# Fitting a helical minibinder to ribosome-binding factor A

This site on ribosome-binding factor A from an Elusimicrobiota bacterium posed a problem of mixed chemistry. Its strands placed leucines beside serine and threonine hydroxyls, while the surrounding helices and loops added charges. A binder had to cover nonpolar surface without leaving polar groups buried and unpaired.

Target sequence: MISRRLERVNELLLREIANFVLENQPPDTGLLTFTSVKTTDDLMSARVFYSVLGSDAEKTRAAEALNGMKYDLTRSMRRLESLRRIPVLEFVWDETPERAARINELIQRIHTEEPPPPAPRRRKRPEGQ

Starting 76-residue minibinder: DDDEEKAFRALLKILNELRLALISLAKKIEEAAERGDEEEAYRYARMLAKVLRRFEVLYRRYERWRRRRRRRRRRQ

Structure prediction before any mutation:
């Protein structure tokens, strides 16, 4: 449902934001990864989704660091000839807790070399069975 | 050292790429499992295992570098 122009804008923003943060790494944020960008149709604002592999303290520091970088990041991106204006950025925690939990769970199962679990979410497991 | 910083940025870039691959593979496993396609889910799980092993090796290196950089900052 997203237009090709909007897809290209999202891809450009994701790349430029990731590169800027890589070049200007904030301290003690854990492993900070940008997962997607969703820009509004009018190009006025963009949600920038990110994830952190780290402690809760590192997650908090990452959110603070990203918000503190908004001015410099926006200023850096104004030099892009492909965008007449830069959308207002909002950094949003990637709301995929199932994916985060499943990645850890799958890692544990793969290390034991067992096949993936057969079916998710069956509530028929009483204690002691 | 300029060479050291360049190496750290390259490591971090690779780690980010591997993490995105892990997230993508986990989603594909989930989708295959929802379809009941156990063979496809297993194939993606094997790919995920390979990516994860590389991620773990590089993540340990990243942790060593991060500790070194923190120690240097405190000595100032």
């Amino acid at each position: 449902m997203i237009s090709r122009r909007l897809e290209r804008v999202n891809e450009l923003l994701l790349r430029e934001i990731a590169n800027f943060v890589l070049e200007n790494q904030p301290p003690d944020t854990g492993l900070l990864t940008f997962t997607s960008v969703k820009t509004t149709d009018d190009l006025m604002s963009a949600r920038v989704f990110y994830s952190v592999l780290g402690s809760d303290a590192e997650k908090t520091r990452a959110a603070e660091a990203l918000n503190g970088m908004k001015y410099d990041l926006t200023r850096s991106m104004r030099r892009l000839e492909s965008l007449r204006r830069i959308p207002v950025l909002e950094f949003v925690w990637d709301e995929t807790p199932e994916r985060a939990a499943r990645i850890n769970e799958l890692i544990q199962r793969i290390h034991t070399e067992e096949p993936p679990p057969p079916a998710p979410r069956r509530r028929k497991r009483p204690e002691g069975q | 050292d300029d060479d050291e910083e360049k190496a750290f940025r390259a490591l971090l870039k690779i780690l980010n790429e591997l993490r995105l691959a892990l997230i993508s593979l986990a989603k594909k496993i989930e989708e295959a499992a929802e379809r009941g396609d156990e063979e496809e889910a297993y194939r993606y799980a094997r790919m995920l295992a390979k990516v994860l092993r590389r991620f773990e090796v590089l993540y340990r290196r990243y942790e060593r570098w991060r500790r070194r950089r923190r120690r240097r900052r405190r000595r100032q």

All structures here were modeled, so every effect on binding is a prediction, not a measurement. A script made each candidate from the best design so far, called the parent sequence. Residues belong to the binder unless labeled as the target's.

## Arg9→Lys/Leu20→Phe

In the first helix, Arg9 lay against target Leu22, and Leu20 against target Thr33 and Thr35. Predicted binding was weaker. Lys9 formed a salt bridge with target Glu23, but Phe20 only grazed the strand, suggesting that a rigid ring fitted there less well than leucine.

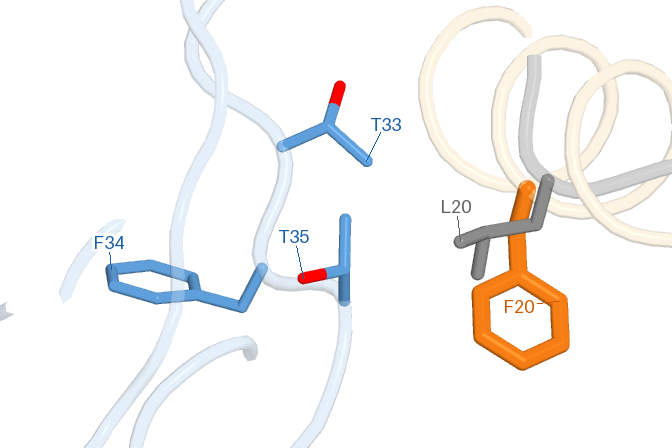
Leu20→Phe beside target Thr33, Phe34 and Thr35, with the old side chain gray, the new one orange and target residues blue. The close-ups each come from a single predicted structure, whose polar contacts are dashed; the text goes by what most predictions agree on, which may be fewer bonds.

## Phe8→Glu/Arg66→Leu

Phe8 brushed target Gln25, and Arg66, in the second helix, paired with target Glu58. The candidate came out behind in the prediction. Neither new residue held a contact, the binder shifted, and Tyr62 lost its hydrogen bond to the target backbone. These losses probably added up.

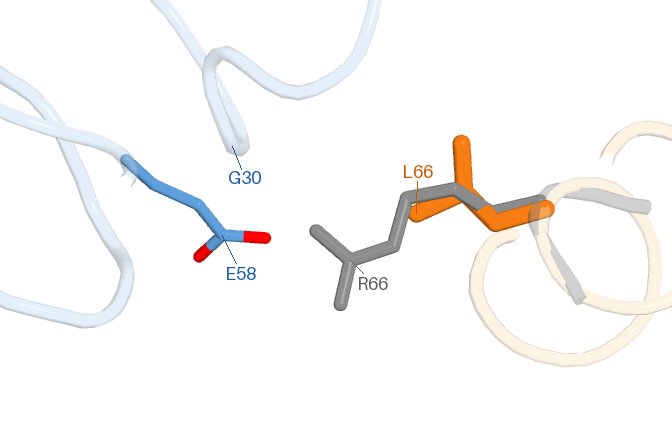
Arg66→Leu near target Gly30 and Glu58.

## Leu20→Thr/Phe55→His/Glu56→Pro

Leu20 covered target Thr33 and Thr35, Phe55 covered target Leu31 and Leu53, and Glu56 had no regular partner. Predicted binding was far weaker, and no reliable complex emerged. Reduced hydrophobic cover or a helix-breaking proline could have been responsible.

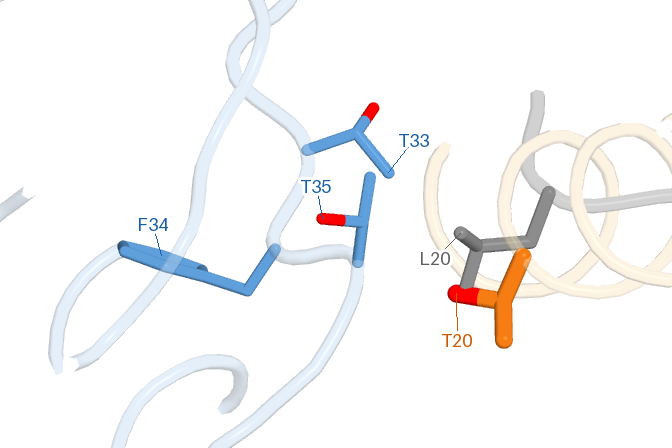
Leu20→Thr beside target Thr33, Phe34 and Thr35.

## Phe8→Leu/Leu12→Gln/Arg19→Gly

Phe8 grazed target Gln25, Leu12 touched target Leu22 and Gln25, and Arg19 hydrogen-bonded to target Thr33 and Ser51. This candidate was predicted to bind far worse and could not be placed with confidence. Glycine may have loosened the helix, while glutamine made a nonpolar contact polar.

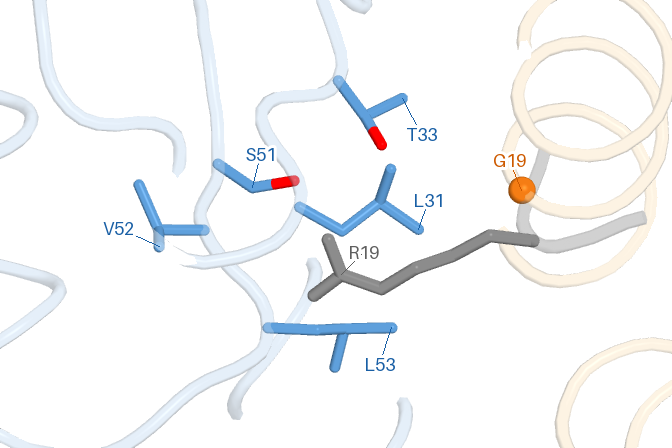
Arg19→Gly near target Thr33, Ser51 and Leu53.

## Phe8→Tyr/Lys13→Arg/Glu30→Lys

Phe8 skimmed target Gln25, Lys13 rested on target Leu22, and Glu30 was unengaged. Predicted binding was essentially unchanged, so the parent sequence stayed. Arg13 kept the leucine contact and hydrogen-bonded to target Asn19, while the other two held no contact.

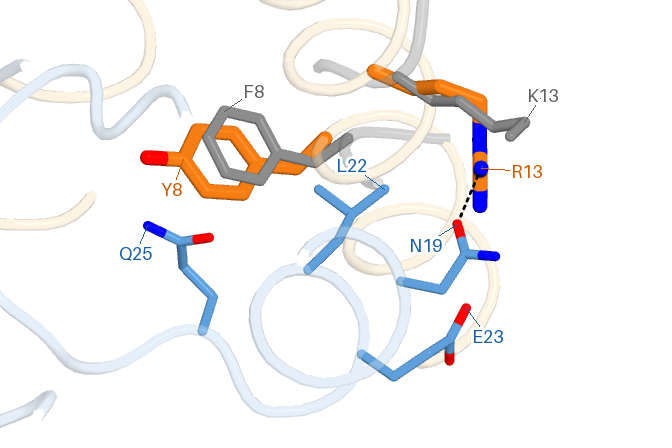
Lys13→Arg/Phe8→Tyr with target Asn19, Leu22, Glu23 and Gln25.

## Arg19→Val/Leu20→Asp/Glu56→Ala

Arg19 and Leu20 both met the target strands around Thr33, whereas Glu56 had no lasting contact. The candidate fell far behind in the prediction, with no dependable placement. Burying aspartate is costly and valine favors helices poorly, so either might have contributed.

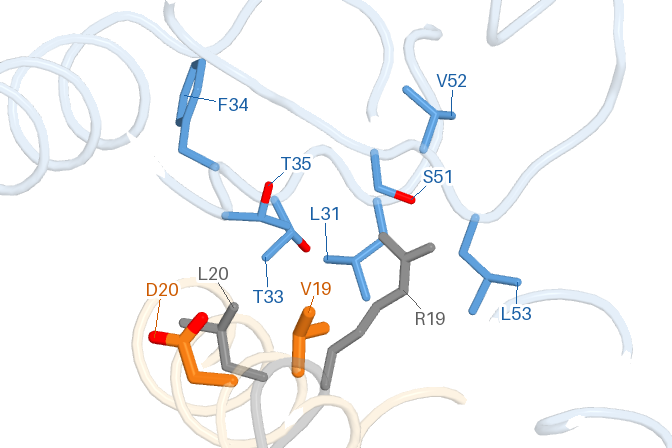
Arg19→Val/Leu20→Asp, overlaid on the parent's pose, near target Thr33, Thr35 and Ser51.

## Arg9→Lys/Lys13→Arg/Tyr62→Lys

Arg9 and Lys13 touched target Leu22, and Tyr62 hydrogen-bonded to the backbone of target Gly30. The prediction was about level, and the parent sequence was retained. In a shifted pose, Lys9 and Arg13 both paired with target Glu23, perhaps offsetting the contact lost at position 62.

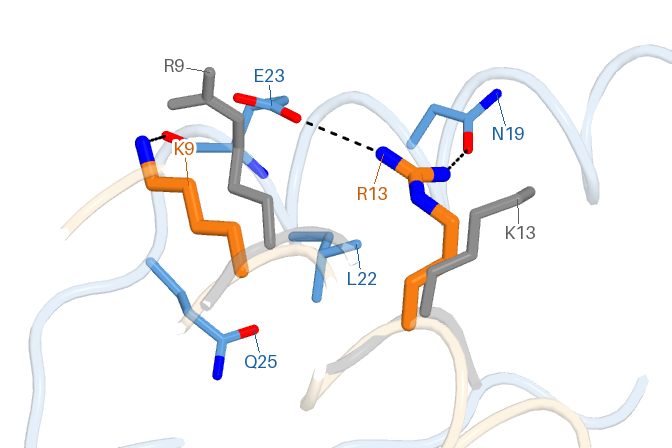
Arg9→Lys/Lys13→Arg beside target Asn19, Leu22 and Glu23.

## Lys27→Phe/Trp65→Ile/Arg68→Leu

None of the three original residues touched the target consistently. Predicted binding was stronger, and this became the parent sequence. Phe27 settled against target Arg99, the binder shifted, and Glu5 hydrogen-bonded to target Gln25. As the only replacement in contact, the ring was a plausible contributor, although it was not tested alone.

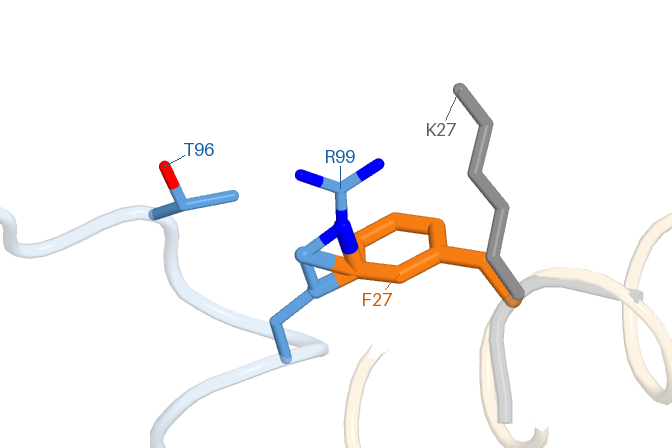
Lys27→Phe near target Thr96 and Arg99, with the old binder overlaid on the new pose.

## Arg19→Ile/Leu22→Glu

Arg19 now engaged target Ser51 and Leu53, while binder Leu22 grazed target Ile103. Predicted binding hardly changed, and neither replacement was kept. The pose moved, Glu22 brushed target Ala101, and Phe27 left target Arg99. Ile19 lay against target Leu31 and Thr33, so nonpolar packing may have substituted for arginine's hydrogen bonding.

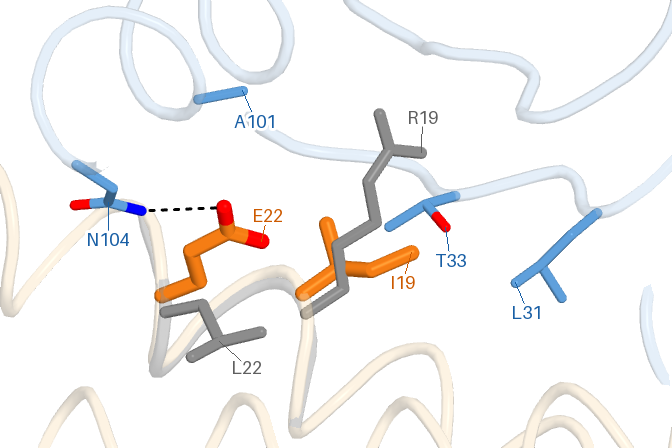
Arg19→Ile/Leu22→Glu near target Leu31, Thr33 and Ala101, with the old binder overlaid on the new pose.

## Leu22→Gly/Ile23→Thr

Binder Leu22 lightly touched target Ile103, and Ile23 leaned on target Arg99. The pair came out ahead in the prediction and was carried forward. Thr23 met target Thr96, Pro97 and Ala100, Ala26 also reached target Ala100, and Asn16 hydrogen-bonded to the backbone of target Leu32. Smaller side chains probably let the helix settle closer.

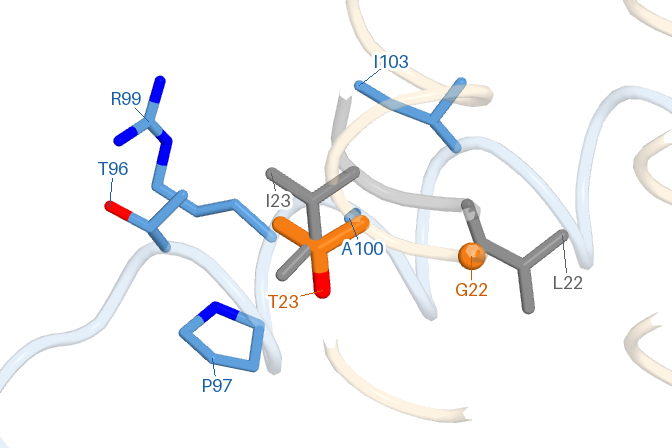
Leu22→Gly/Ile23→Thr beside target Thr96, Pro97, Ala100 and Ile103.

## Lys13→Trp/Phe27→Met/Tyr62→Ala

Lys13 touched target Leu22, Phe27 spanned target Thr96, Arg99, Ala100 and Ile103, and Tyr62 hydrogen-bonded to the target backbone at Gly30 and Leu31. Predicted binding was much weaker, leaving the pose uncertain. Disturbing three separate patches at once may have left too little support.

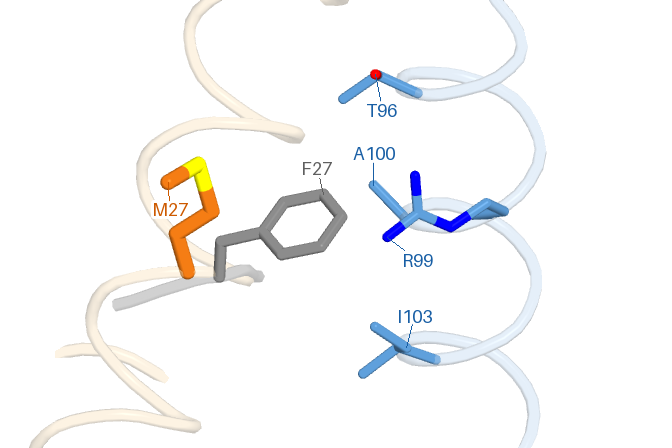
Phe27→Met, overlaid on the parent's pose, with target Thr96, Arg99, Ala100 and Ile103.

## Glu5→Asp/Arg19→Ala/Tyr59→Met

Glu5 hydrogen-bonded to target Gln25, and Arg19 to target Thr33 and Ser51; Tyr59 covered target Leu31 and Leu53. The candidate was predicted to bind far worse, without a trustworthy pose. Shortening residue 19 while removing an aromatic ring probably left the strands poorly covered.

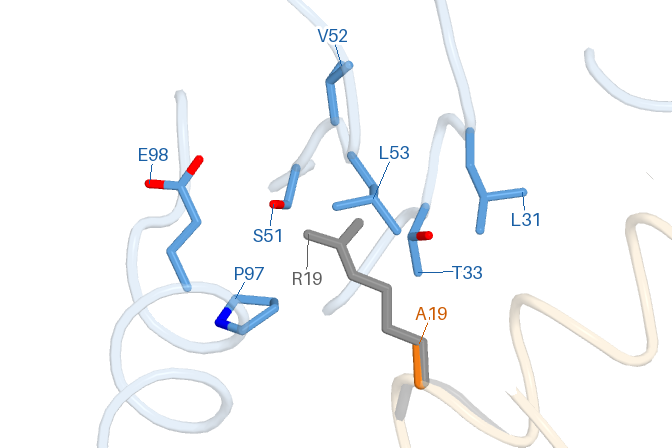
Arg19→Ala, overlaid on the parent's pose, near target Thr33, Ser51 and Leu53.

## Glu5→Leu/Arg19→Lys/Arg73→Tyr

Glu5 engaged target Gln25, Arg19 bridged target Thr33 and Ser51, and Arg73 paired with target Asp28. The prediction put this candidate far behind and gave no reliable arrangement. Lysine kept the charge but lacked arginine's branched array of hydrogen-bond donors, one possible cause among three altered polar contacts.

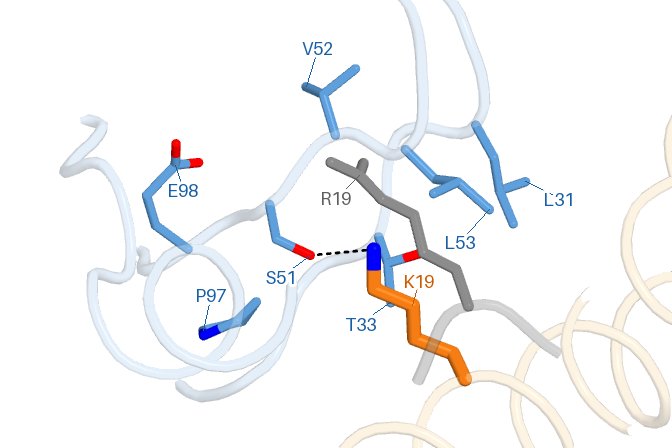
Arg19→Lys near target Thr33, Ser51 and Leu53.

## Leu12→Tyr/Tyr59→Trp/Arg66→Thr

Leu12 touched target Leu22 and Gln25, Tyr59 covered target Leu31 and Leu53, and Arg66 paired with target Glu58. Predicted binding was similar, and the parent sequence stood. Both aromatics preserved the packing, and Tyr12 also reached target Leu31 and the backbone of target Leu32, possibly balancing losses that included the salt bridge.

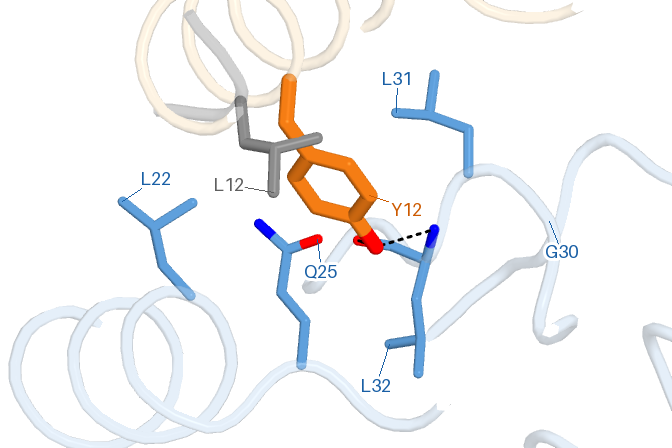
Leu12→Tyr among target Leu22, Gln25, Leu31 and Leu32.

## Ile29→Met/Arg73→Met

Ile29 just reached target Ile107, and Arg73 formed a salt bridge with target Asp28. The candidate roughly tied in the prediction and was set aside. Met29 lay more fully against target Ile107 while Met73 lost contact, which suggested an even trade.

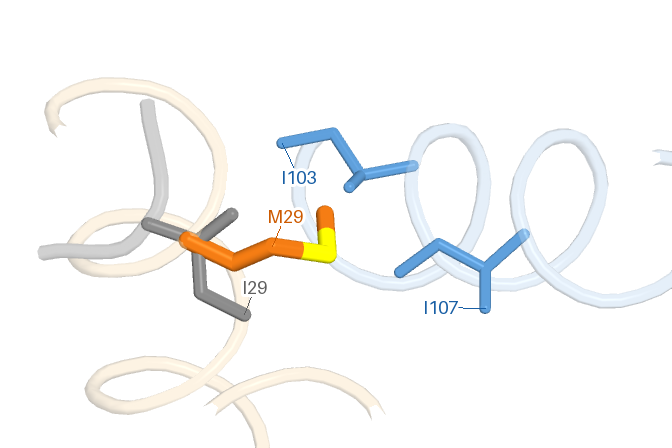
Ile29→Met beside target Ile103 and Ile107.

## Arg19→Val/Leu20→Phe/Glu30→Leu

Arg19 hydrogen-bonded to target Thr33 and Ser51, Leu20 covered target Thr33 and Thr35, and Glu30 brushed target Ile103. Predicted binding became far weaker, with no convincing pose. Valine could not supply those bonds, and phenylalanine may again have fitted the strand poorly.

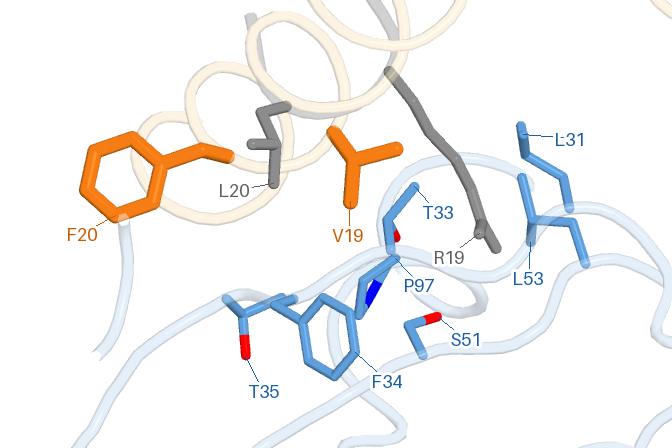
Arg19→Val/Leu20→Phe near target Thr33, Thr35 and Ser51.

## Phe8→Pro/Arg19→Lys/Arg73→Met

Phe8 rested on target Gln25, Arg19 linked target Thr33 and Ser51, and Arg73 paired with target Asp28. This candidate was predicted to bind much worse, and its placement was unresolved. Met73 had been tolerated earlier, so suspicion fell on the helical proline and on Lys19.

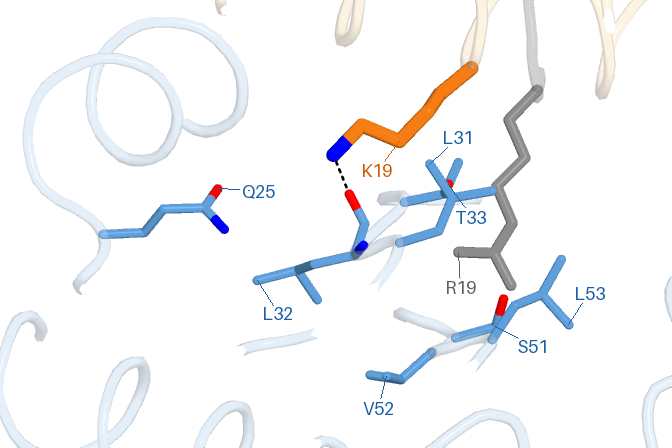
Arg19→Lys with target Leu31, Thr33, Ser51 and Leu53.

## Lys13→Arg/Ile14→Glu/Ala45→Arg

Lys13 lay on target Leu22, while Ile14 and Ala45 had no steady partners. The candidate was predicted to bind better and became the parent sequence. Arg13 kept its contact, Glu14 made none, and Arg45 reached target Ile107 and His111. The Gly22 backbone hydrogen-bonded to target Asn104, and Leu52 met target Gln108. The reach of Arg45 plausibly extended the interface, though its effect was not isolated.

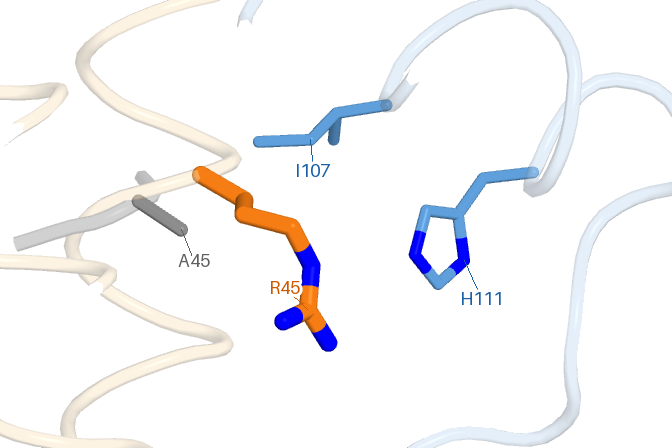
Ala45→Arg beside target Ile107 and His111.

## Met47→Gln/Ala49→Ile

Neither Met47 nor Ala49 made lasting contact with the target. Predicted binding stayed about the same, and the replacements were not kept. Ile49 gained packing against target Gln108 and His111, so the contacts did not explain the lack of benefit.

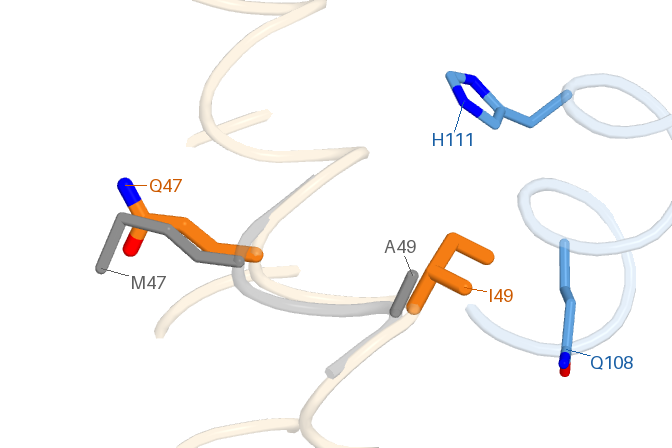
Met47→Gln/Ala49→Ile with target Gln108 and His111.

## The resulting design and the target's preferences

The best design combined Lys27→Phe/Trp65→Ile/Arg68→Leu, Leu22→Gly/Ile23→Thr and Lys13→Arg/Ile14→Glu/Ala45→Arg. It came out far ahead of the starting design in the prediction, with a confidently modeled interface.

Final sequence: DDDEEKAFRALLRELNELRLAGTSLAFKIEEAAERGDEEEAYRYRRMLAKVLRRFEVLYRRYERIRRLRRRRRRRQ

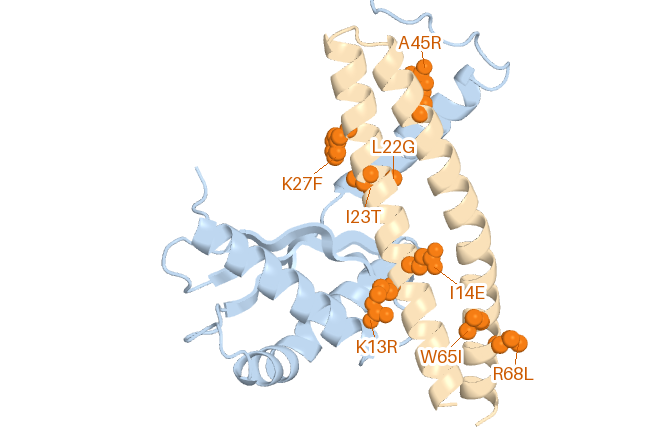
The final complex, with the target pale blue, the binder pale orange and side chains that differ from the start as orange spheres.

On the target strands, the predictions favored hydrogen bonds surrounded by nonpolar packing. Asn16 and Arg19 supplied the bonds, Leu20 covered the threonines, and Leu15 and aromatics at 55, 59 and 62 covered target Leu31 and Leu53. Along the target helix from Thr96 to His111, they favored small residues at 22 and 23, phenylalanine at 27 and a long arginine at 45, all introduced in combinations. At the edges, Arg9, Leu12 and Arg13 enclosed target Leu22, and arginines 66, 70 and 73 complemented the acidic patch of target Asp28 and Glu58.

The predictions disfavored combinations that put proline in a helix, replaced Leu20, or placed glycine, alanine, valine or lysine at 19, where only isoleucine, alongside Glu22, held level with arginine. Extra edge contacts often brought no net gain, whereas every candidate that strengthened predicted binding added contacts on that target helix while keeping hold of the strands.